Q: What are the two sequences?

A: The target, from a Pseudomonas syringae methyl-accepting chemotaxis transducer/sensory box protein: MDLHSLMAAIDRSQAMIEFDLEGNILRANTNFLDCVGYRLDEVQGRHHRMFCTPEHASSVEYATFWEKLGKGAFDEGQYKRLGKNGREIWLQATYNPVFDEQGNPFKVVKFATDVTQQRKTNAEYEGKVAAIDRSFAEHHRVRPERPRAQRQRKLPQGAGLSSG

The starting minibinder: MTIIELIEKIKDIGFSLPSYERLFNAAVRHFLKVIDASVEEEGKSREEVLERFEEFLRSLLEAMER

Predicted complex (target, then binder):
């Protein structure tokens, strides 16, 4: 399997940025640059902290995050980040250390997707549902005892990967 | 071909280095996390992610079969 073919498929389908083990930016693809609103010459050679609030960037949690990545740990989640001119964005992202032939990490590859609009839409739907529930409760109805189901998702088996 | 069938064919062909397989697995996991971030009532956004996921798998499989 050709690495260039894998990277080309990833590059077309995802926003991608690469760092050294200390968080300095090595390169970023067009999808990532468009997401954060910067040109390549504005980010290359700078540090990942440029995408964070000053408070987070100076925190122990942030230093620990990069220390763990530099030792080969993986991380994933949704992160509040800052694009150009301080624009707030939410990124679903994974941070993936890359290892050399000796098993040592030497860079970190991040895949990211802007989920800002999805989070706003979800909050609007949740707000409308909550408003409807409050209206029904004002008619003296007892709230259902069933707690909101927490959706736990692992790699779907079959049905979850097909569009329906 | 379904997404599951595409993943199975890619895994059947396999990767020549563990680092390539690790990157493939990370890309798959990322798509799944983005899908999980979408509420099912937002079908258009979820369908767009599924289309990108399928296109990623198809283009990779085509390259592997050459």

Q: Where is the site?

A: The binder's second and third helices lie against a target helix bearing Leu6, Ala9 and Ile10, and strands bearing Glu76, Gln92, Phe111 and Thr113. Every structure and binding effect here is computed, not measured. Each design swaps binder residues in the template, the best design so far.

Q: What about glutamate in place of both Ile3 and Phe56?

A: Ile3 has no steady contact, while Phe56 rests on target Leu6, Ala9 and Ile10. The pair is predicted to be very damaging, and no reliable pose emerges. Charge probably suits that greasy patch poorly, though either swap could be responsible.

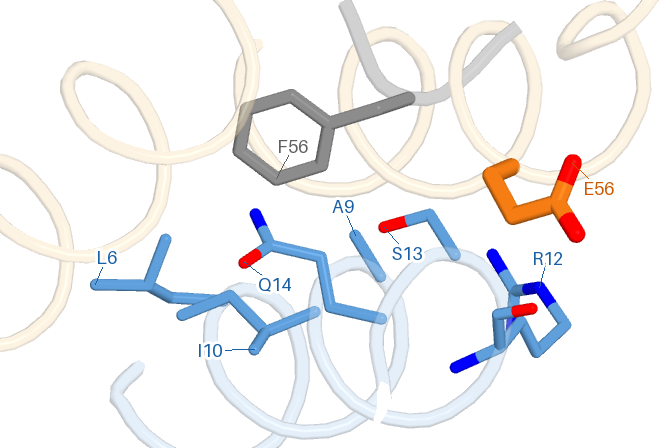
Glutamate in place of Phe56, overlaid on the earlier pose near target Leu6, Ala9 and Ile10, with old side chains gray, new ones orange and target residues blue. The close-ups each come from a single predicted structure, whose polar contacts are dashed; the description keeps to bonds found in a majority of the models.

Q: Glutamine in place of Leu32, with aspartate in place of Ser59?

A: Leu32 makes no lasting contact; Ser59 hydrogen-bonds to target Arg12. This design is expected to be a stronger binder and becomes the template. Asp59 forms a salt bridge with Arg12, a plausible cause, although Gln32, still out of contact, may contribute.

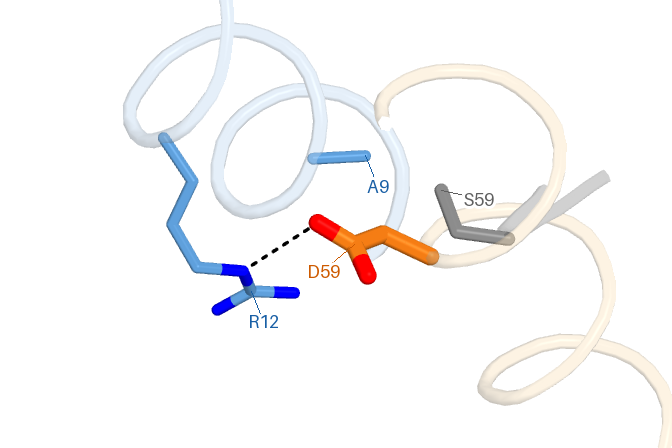
Aspartate in place of Ser59, beside target Ala9 and Arg12.

Q: Isoleucine in place of Phe24?

A: Phe24 leans on target Leu6. The swap is expected to hurt. Ile24 reaches Leu6 and Ile10, but binder Phe56 and Leu60 lose Leu6, suggesting that the ring supports the surrounding packing.

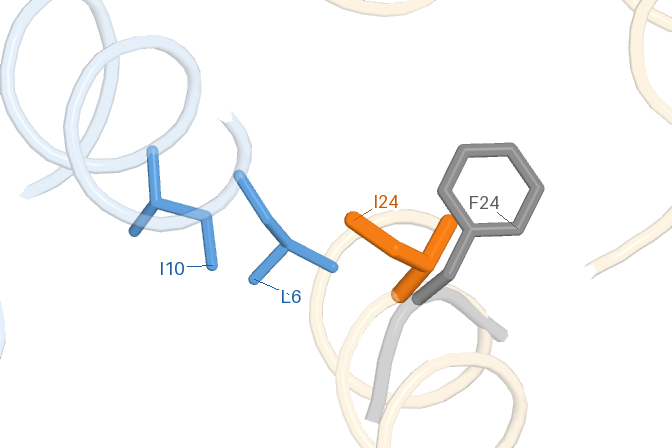
Isoleucine in place of Phe24, with target Leu6 and Ile10.

Q: Isoleucine in place of Gly14, and serine in place of Tyr20?

A: Gly14 has no stable partner; Tyr20 covers target Asp2 and Leu3. Together they are predicted to destabilize the complex. Ile14 meets Asp2, but Ser20 only grazes the target, so lost coverage may be the cost.

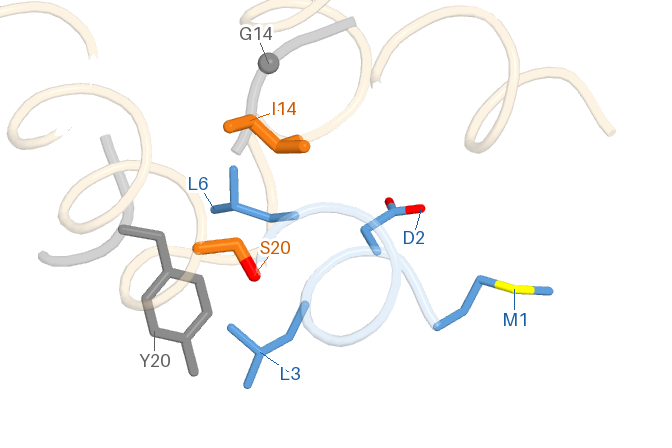
Serine in place of Tyr20 and isoleucine in place of Gly14, near target Asp2 and Leu3.

Q: Asparagine in place of Leu23, plus lysine in place of Ala37?

A: Leu23 contacts target Leu6 and Phe111, while Ala37 skims target Gln92 and nearby polar residues. A far weaker binder is expected, with no dependable pose. Burying a polar amide could explain it, as could crowding by the lysine.

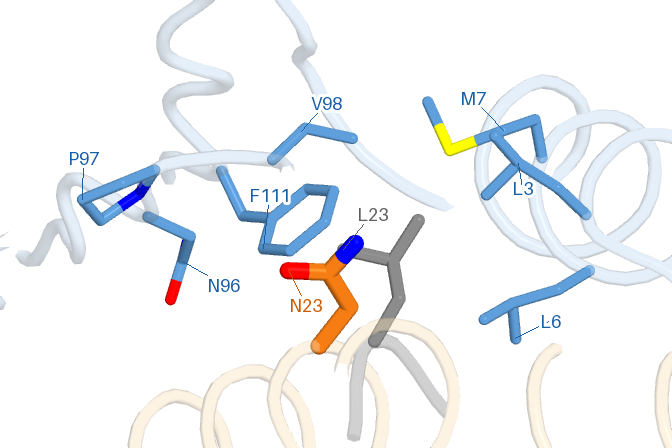
Asparagine in place of Leu23, near target Leu6 and Phe111.

Q: Isoleucine in place of Arg22, and tyrosine in place of Phe56?

A: Arg22 brushes target Phe99; Phe56 sits against target Leu6, Ala9, Ile10 and Ser13. The combination is expected to hurt badly. The pose shifts, Ile22 finds no partner, and Tyr56 keeps only Ala9 and Ile10. Its hydroxyl may fit poorly.

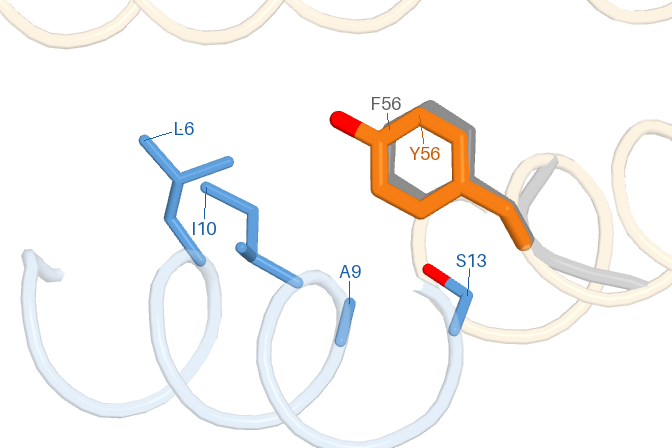
Tyrosine in place of Phe56, with the old binder overlaid on the new pose, by target Leu6, Ala9, Ile10 and Ser13.

Q: Valine in place of Lys33?

A: Lys33 makes a salt bridge with target Glu76 and touches Gln92. The swap is predicted to be advantageous and joins the template. Val33 lies on target Gln92 and Thr94, and binder His30 gains a hydrogen bond to Thr94. A snug fit against the strands apparently outweighs the salt bridge.

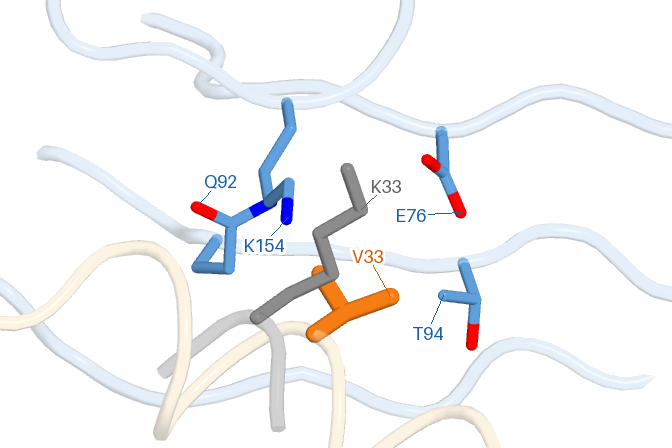
Valine in place of Lys33, with target Glu76, Gln92 and Thr94.

Q: Lysine in place of Val34?

A: Val34 nestles against target Gln92 and Thr113. This is predicted to destabilize the complex severely. Lys34 retains only Thr113, the binder moves, and its His30 loses the bond to target Thr94. The spot seems too tight for a long, charged chain.

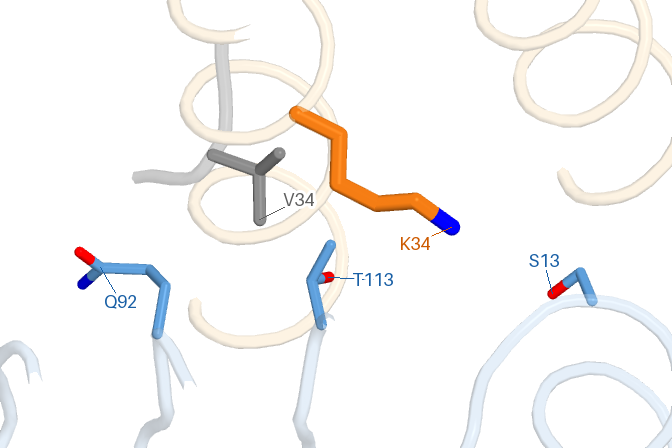
Lysine in place of Val34, by target Gln92 and Thr113.

Q: Serine in place of Phe31?

A: Phe31 lies across target Ser13 and Gln14. A weaker binder is expected. Ser31 hydrogen-bonds to Gln14, which probably cannot repay the loss of the ring's broad surface.

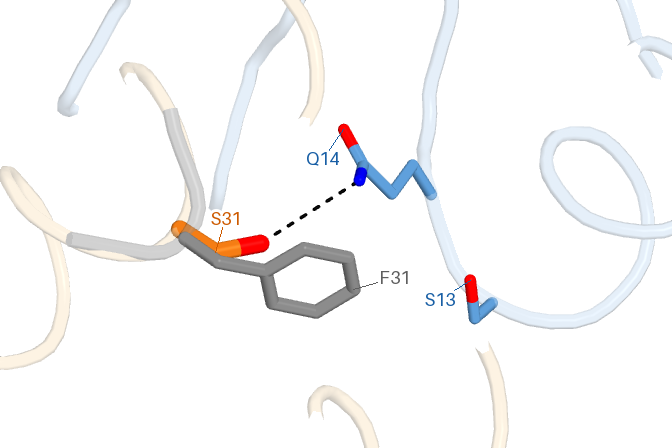
Serine in place of Phe31, beside target Ser13 and Gln14.

Q: Lysine in place of Arg22, with glutamate in place of Val33?

A: Arg22 hardly reaches target Phe99; Val33 touches target Gln92 and Thr94. The design is predicted to be highly damaging to binding. Lys22 makes no steady contact, while Glu33 sits near target Glu76, making repulsion the likely culprit.

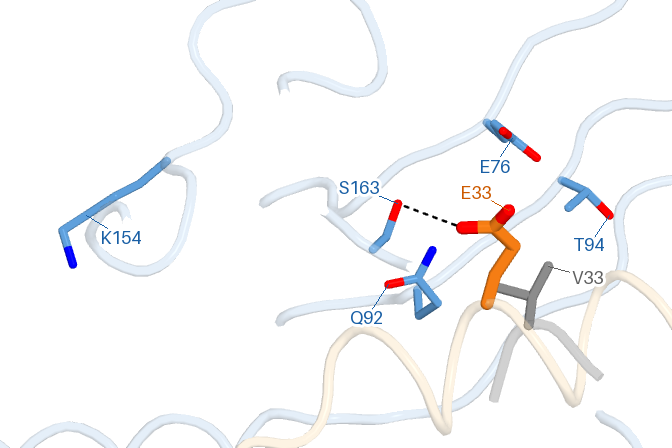
Glutamate in place of Val33, near target Glu76, Gln92 and Thr94.

Q: Asparagine in place of Phe31, and lysine in place of Leu60?

A: Phe31 covers target Ser13 and Gln14; Leu60 meets target Leu6. These swaps are expected to hurt greatly. Asn31 bonds to Gln14 and Lys60 to target Asp2 and Ser5, but the pose shifts and binder Arg29 loses its salt bridge with target Glu76. The new polar bonds seem a poor trade.

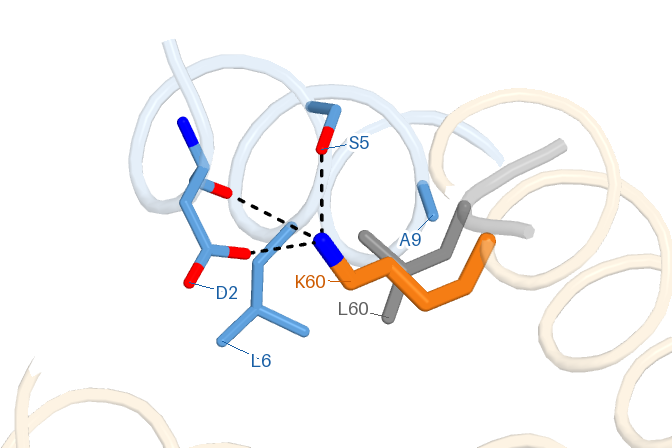
Lysine in place of Leu60, with target Asp2, Ser5 and Leu6.

Q: Aspartate in place of Glu42, plus tyrosine in place of Glu55?

A: Glu42 touches target Gln118; Glu55 has no regular partner. The pair is predicted to be tolerated, without gain, so the template stays. Asp42 nearly loses Gln118 and Tyr55 reaches target Arg12, changes that may be minor or may cancel.

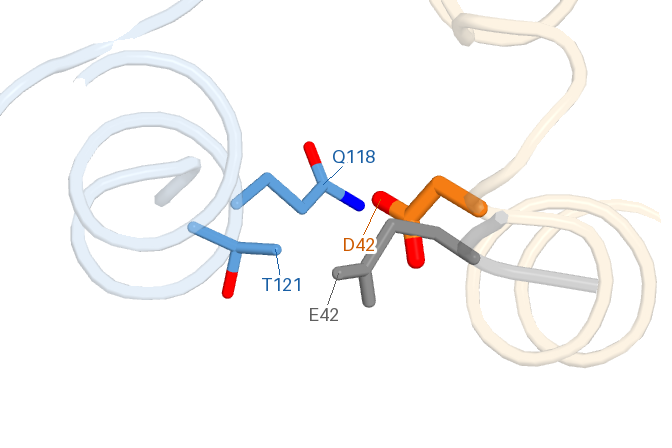
Aspartate in place of Glu42, near target Gln118 and Thr121.

Q: Tyrosine in place of Phe56, on its own?

A: Phe56 still contacts target Leu6, Ala9, Ile10 and Ser13. The single swap is predicted to be very damaging. Tyr56 loses Leu6, as does binder Phe24, and binder Ala27 loses Ile10. One hydroxyl appears enough to disturb this hydrophobic cluster.

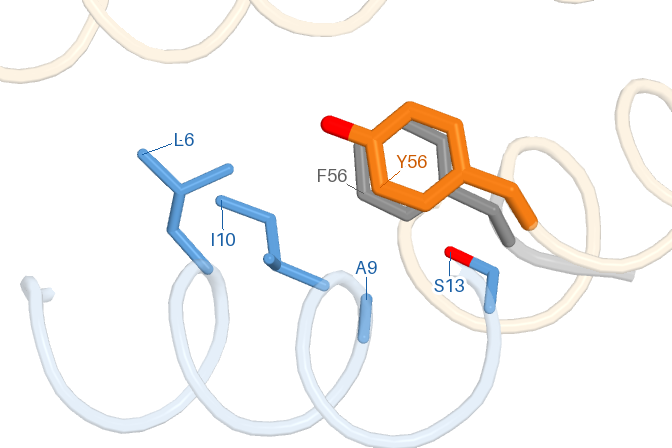
Tyrosine in place of Phe56, against target Leu6, Ala9, Ile10 and Ser13.

Q: Valine in place of Leu23?

A: Leu23 touches target Leu6, Ile10 and Phe111. Binding is predicted to be about unchanged, and the template keeps leucine. The pose shifts and Val23 holds only Leu6, so a smaller nonpolar group seems sufficient.

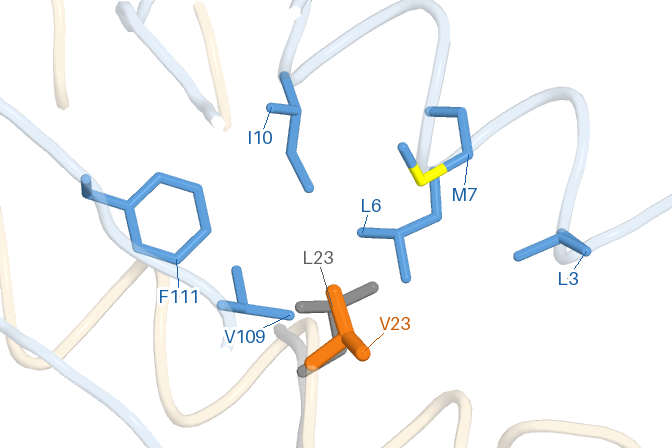
Valine in place of Leu23, near target Leu6, Ile10 and Phe111.

Q: Tyrosine in place of Ile7, with valine in place of Leu60?

A: Ile7 lacks a steady contact; Leu60 rests on target Leu6. The swaps are predicted to stabilize the complex, and both enter the template. In a shifted pose, Tyr7 meets target Phe136 and His140, and Val60 moves onto target Met1. The added aromatic packing may help, but neither swap is isolated.

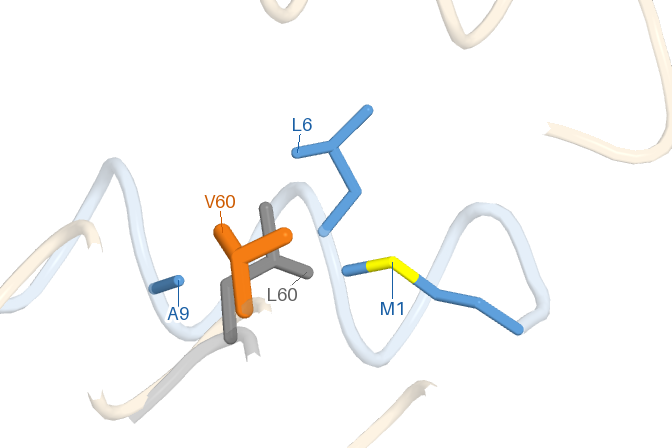
Valine in place of Leu60, with the old binder overlaid on the new pose, by target Met1, Leu6 and Ala9.

Q: Asparagine in place of Tyr20, and tyrosine in place of Arg29?

A: Tyr20 lies on target Asp2 and Leu3, Arg29 on target Phe74 and Gln157. This is expected to be a weaker binder. Asn20 hydrogen-bonds to the target's Met1 backbone and Tyr29 to its Glu76, but the binder shifts and sheds other contacts, perhaps offsetting those bonds.

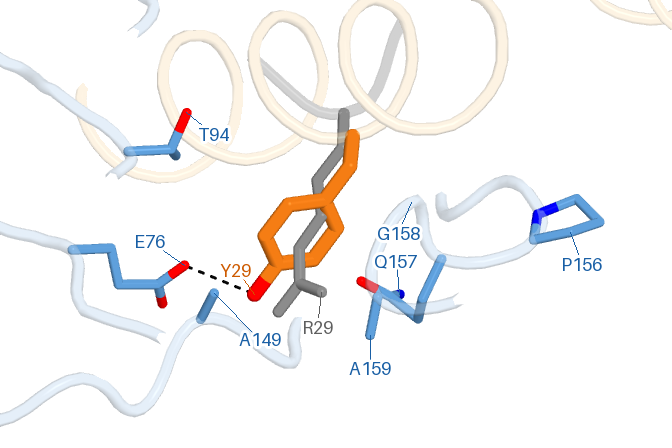
Tyrosine in place of Arg29, near target Glu76, Thr94 and Gln157.

Q: Serine in place of Val34?

A: Val34 fits against target Gln92 and Thr113. The swap is expected to hurt. Ser34 hydrogen-bonds to Thr113 but gives up the packing, which seems to matter more.

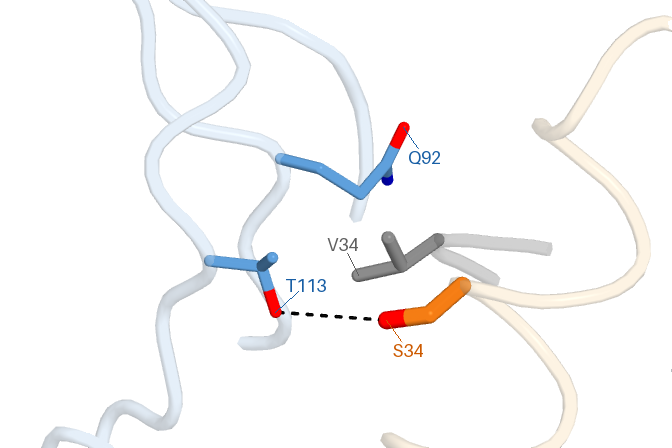
Serine in place of Val34, by target Gln92 and Thr113.

Q: Which design is best overall?

A: The one carrying Tyr7, Gln32, Val33, Asp59 and Val60. It has a confidently modelled interface and is expected to be a far stronger binder than the start: MTIIELYEKIKDIGFSLPSYERLFNAAVRHFQVVIDASVEEEGKSREEVLERFEEFLRDVLEAMER

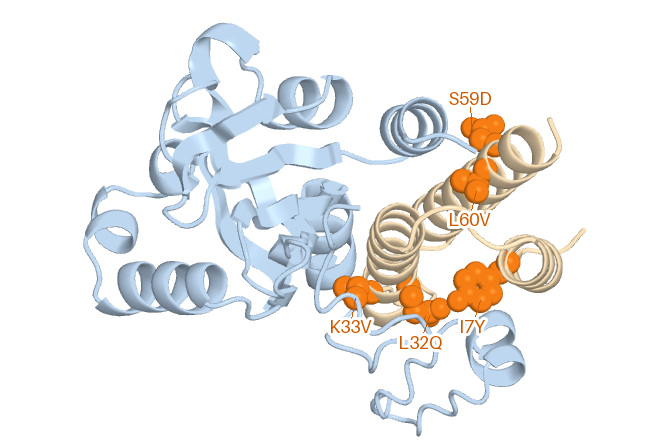
The final complex, with the target pale blue, the binder pale orange and side chains that differ from the start as orange spheres.

Q: What does this target want from a binder?

A: The predictions favor phenylalanine at binder positions 24, 31 and 56 against the target's first helix, with leucine or valine at 23. Against the strands, they favor compact valines at 33 and 34, beside the hydrogen bonds of binder His30. With less certainty, since the swaps came in pairs, they favor aspartate at 59 facing target Arg12, tyrosines at 7 and 20, and valine at 60.

They argue against a hydroxyl at 56, lysine at 34 and probably a negative charge at 33, near target Glu76. They also disfavor trading close packing for a lone hydrogen bond, as with serine at 31 or 34.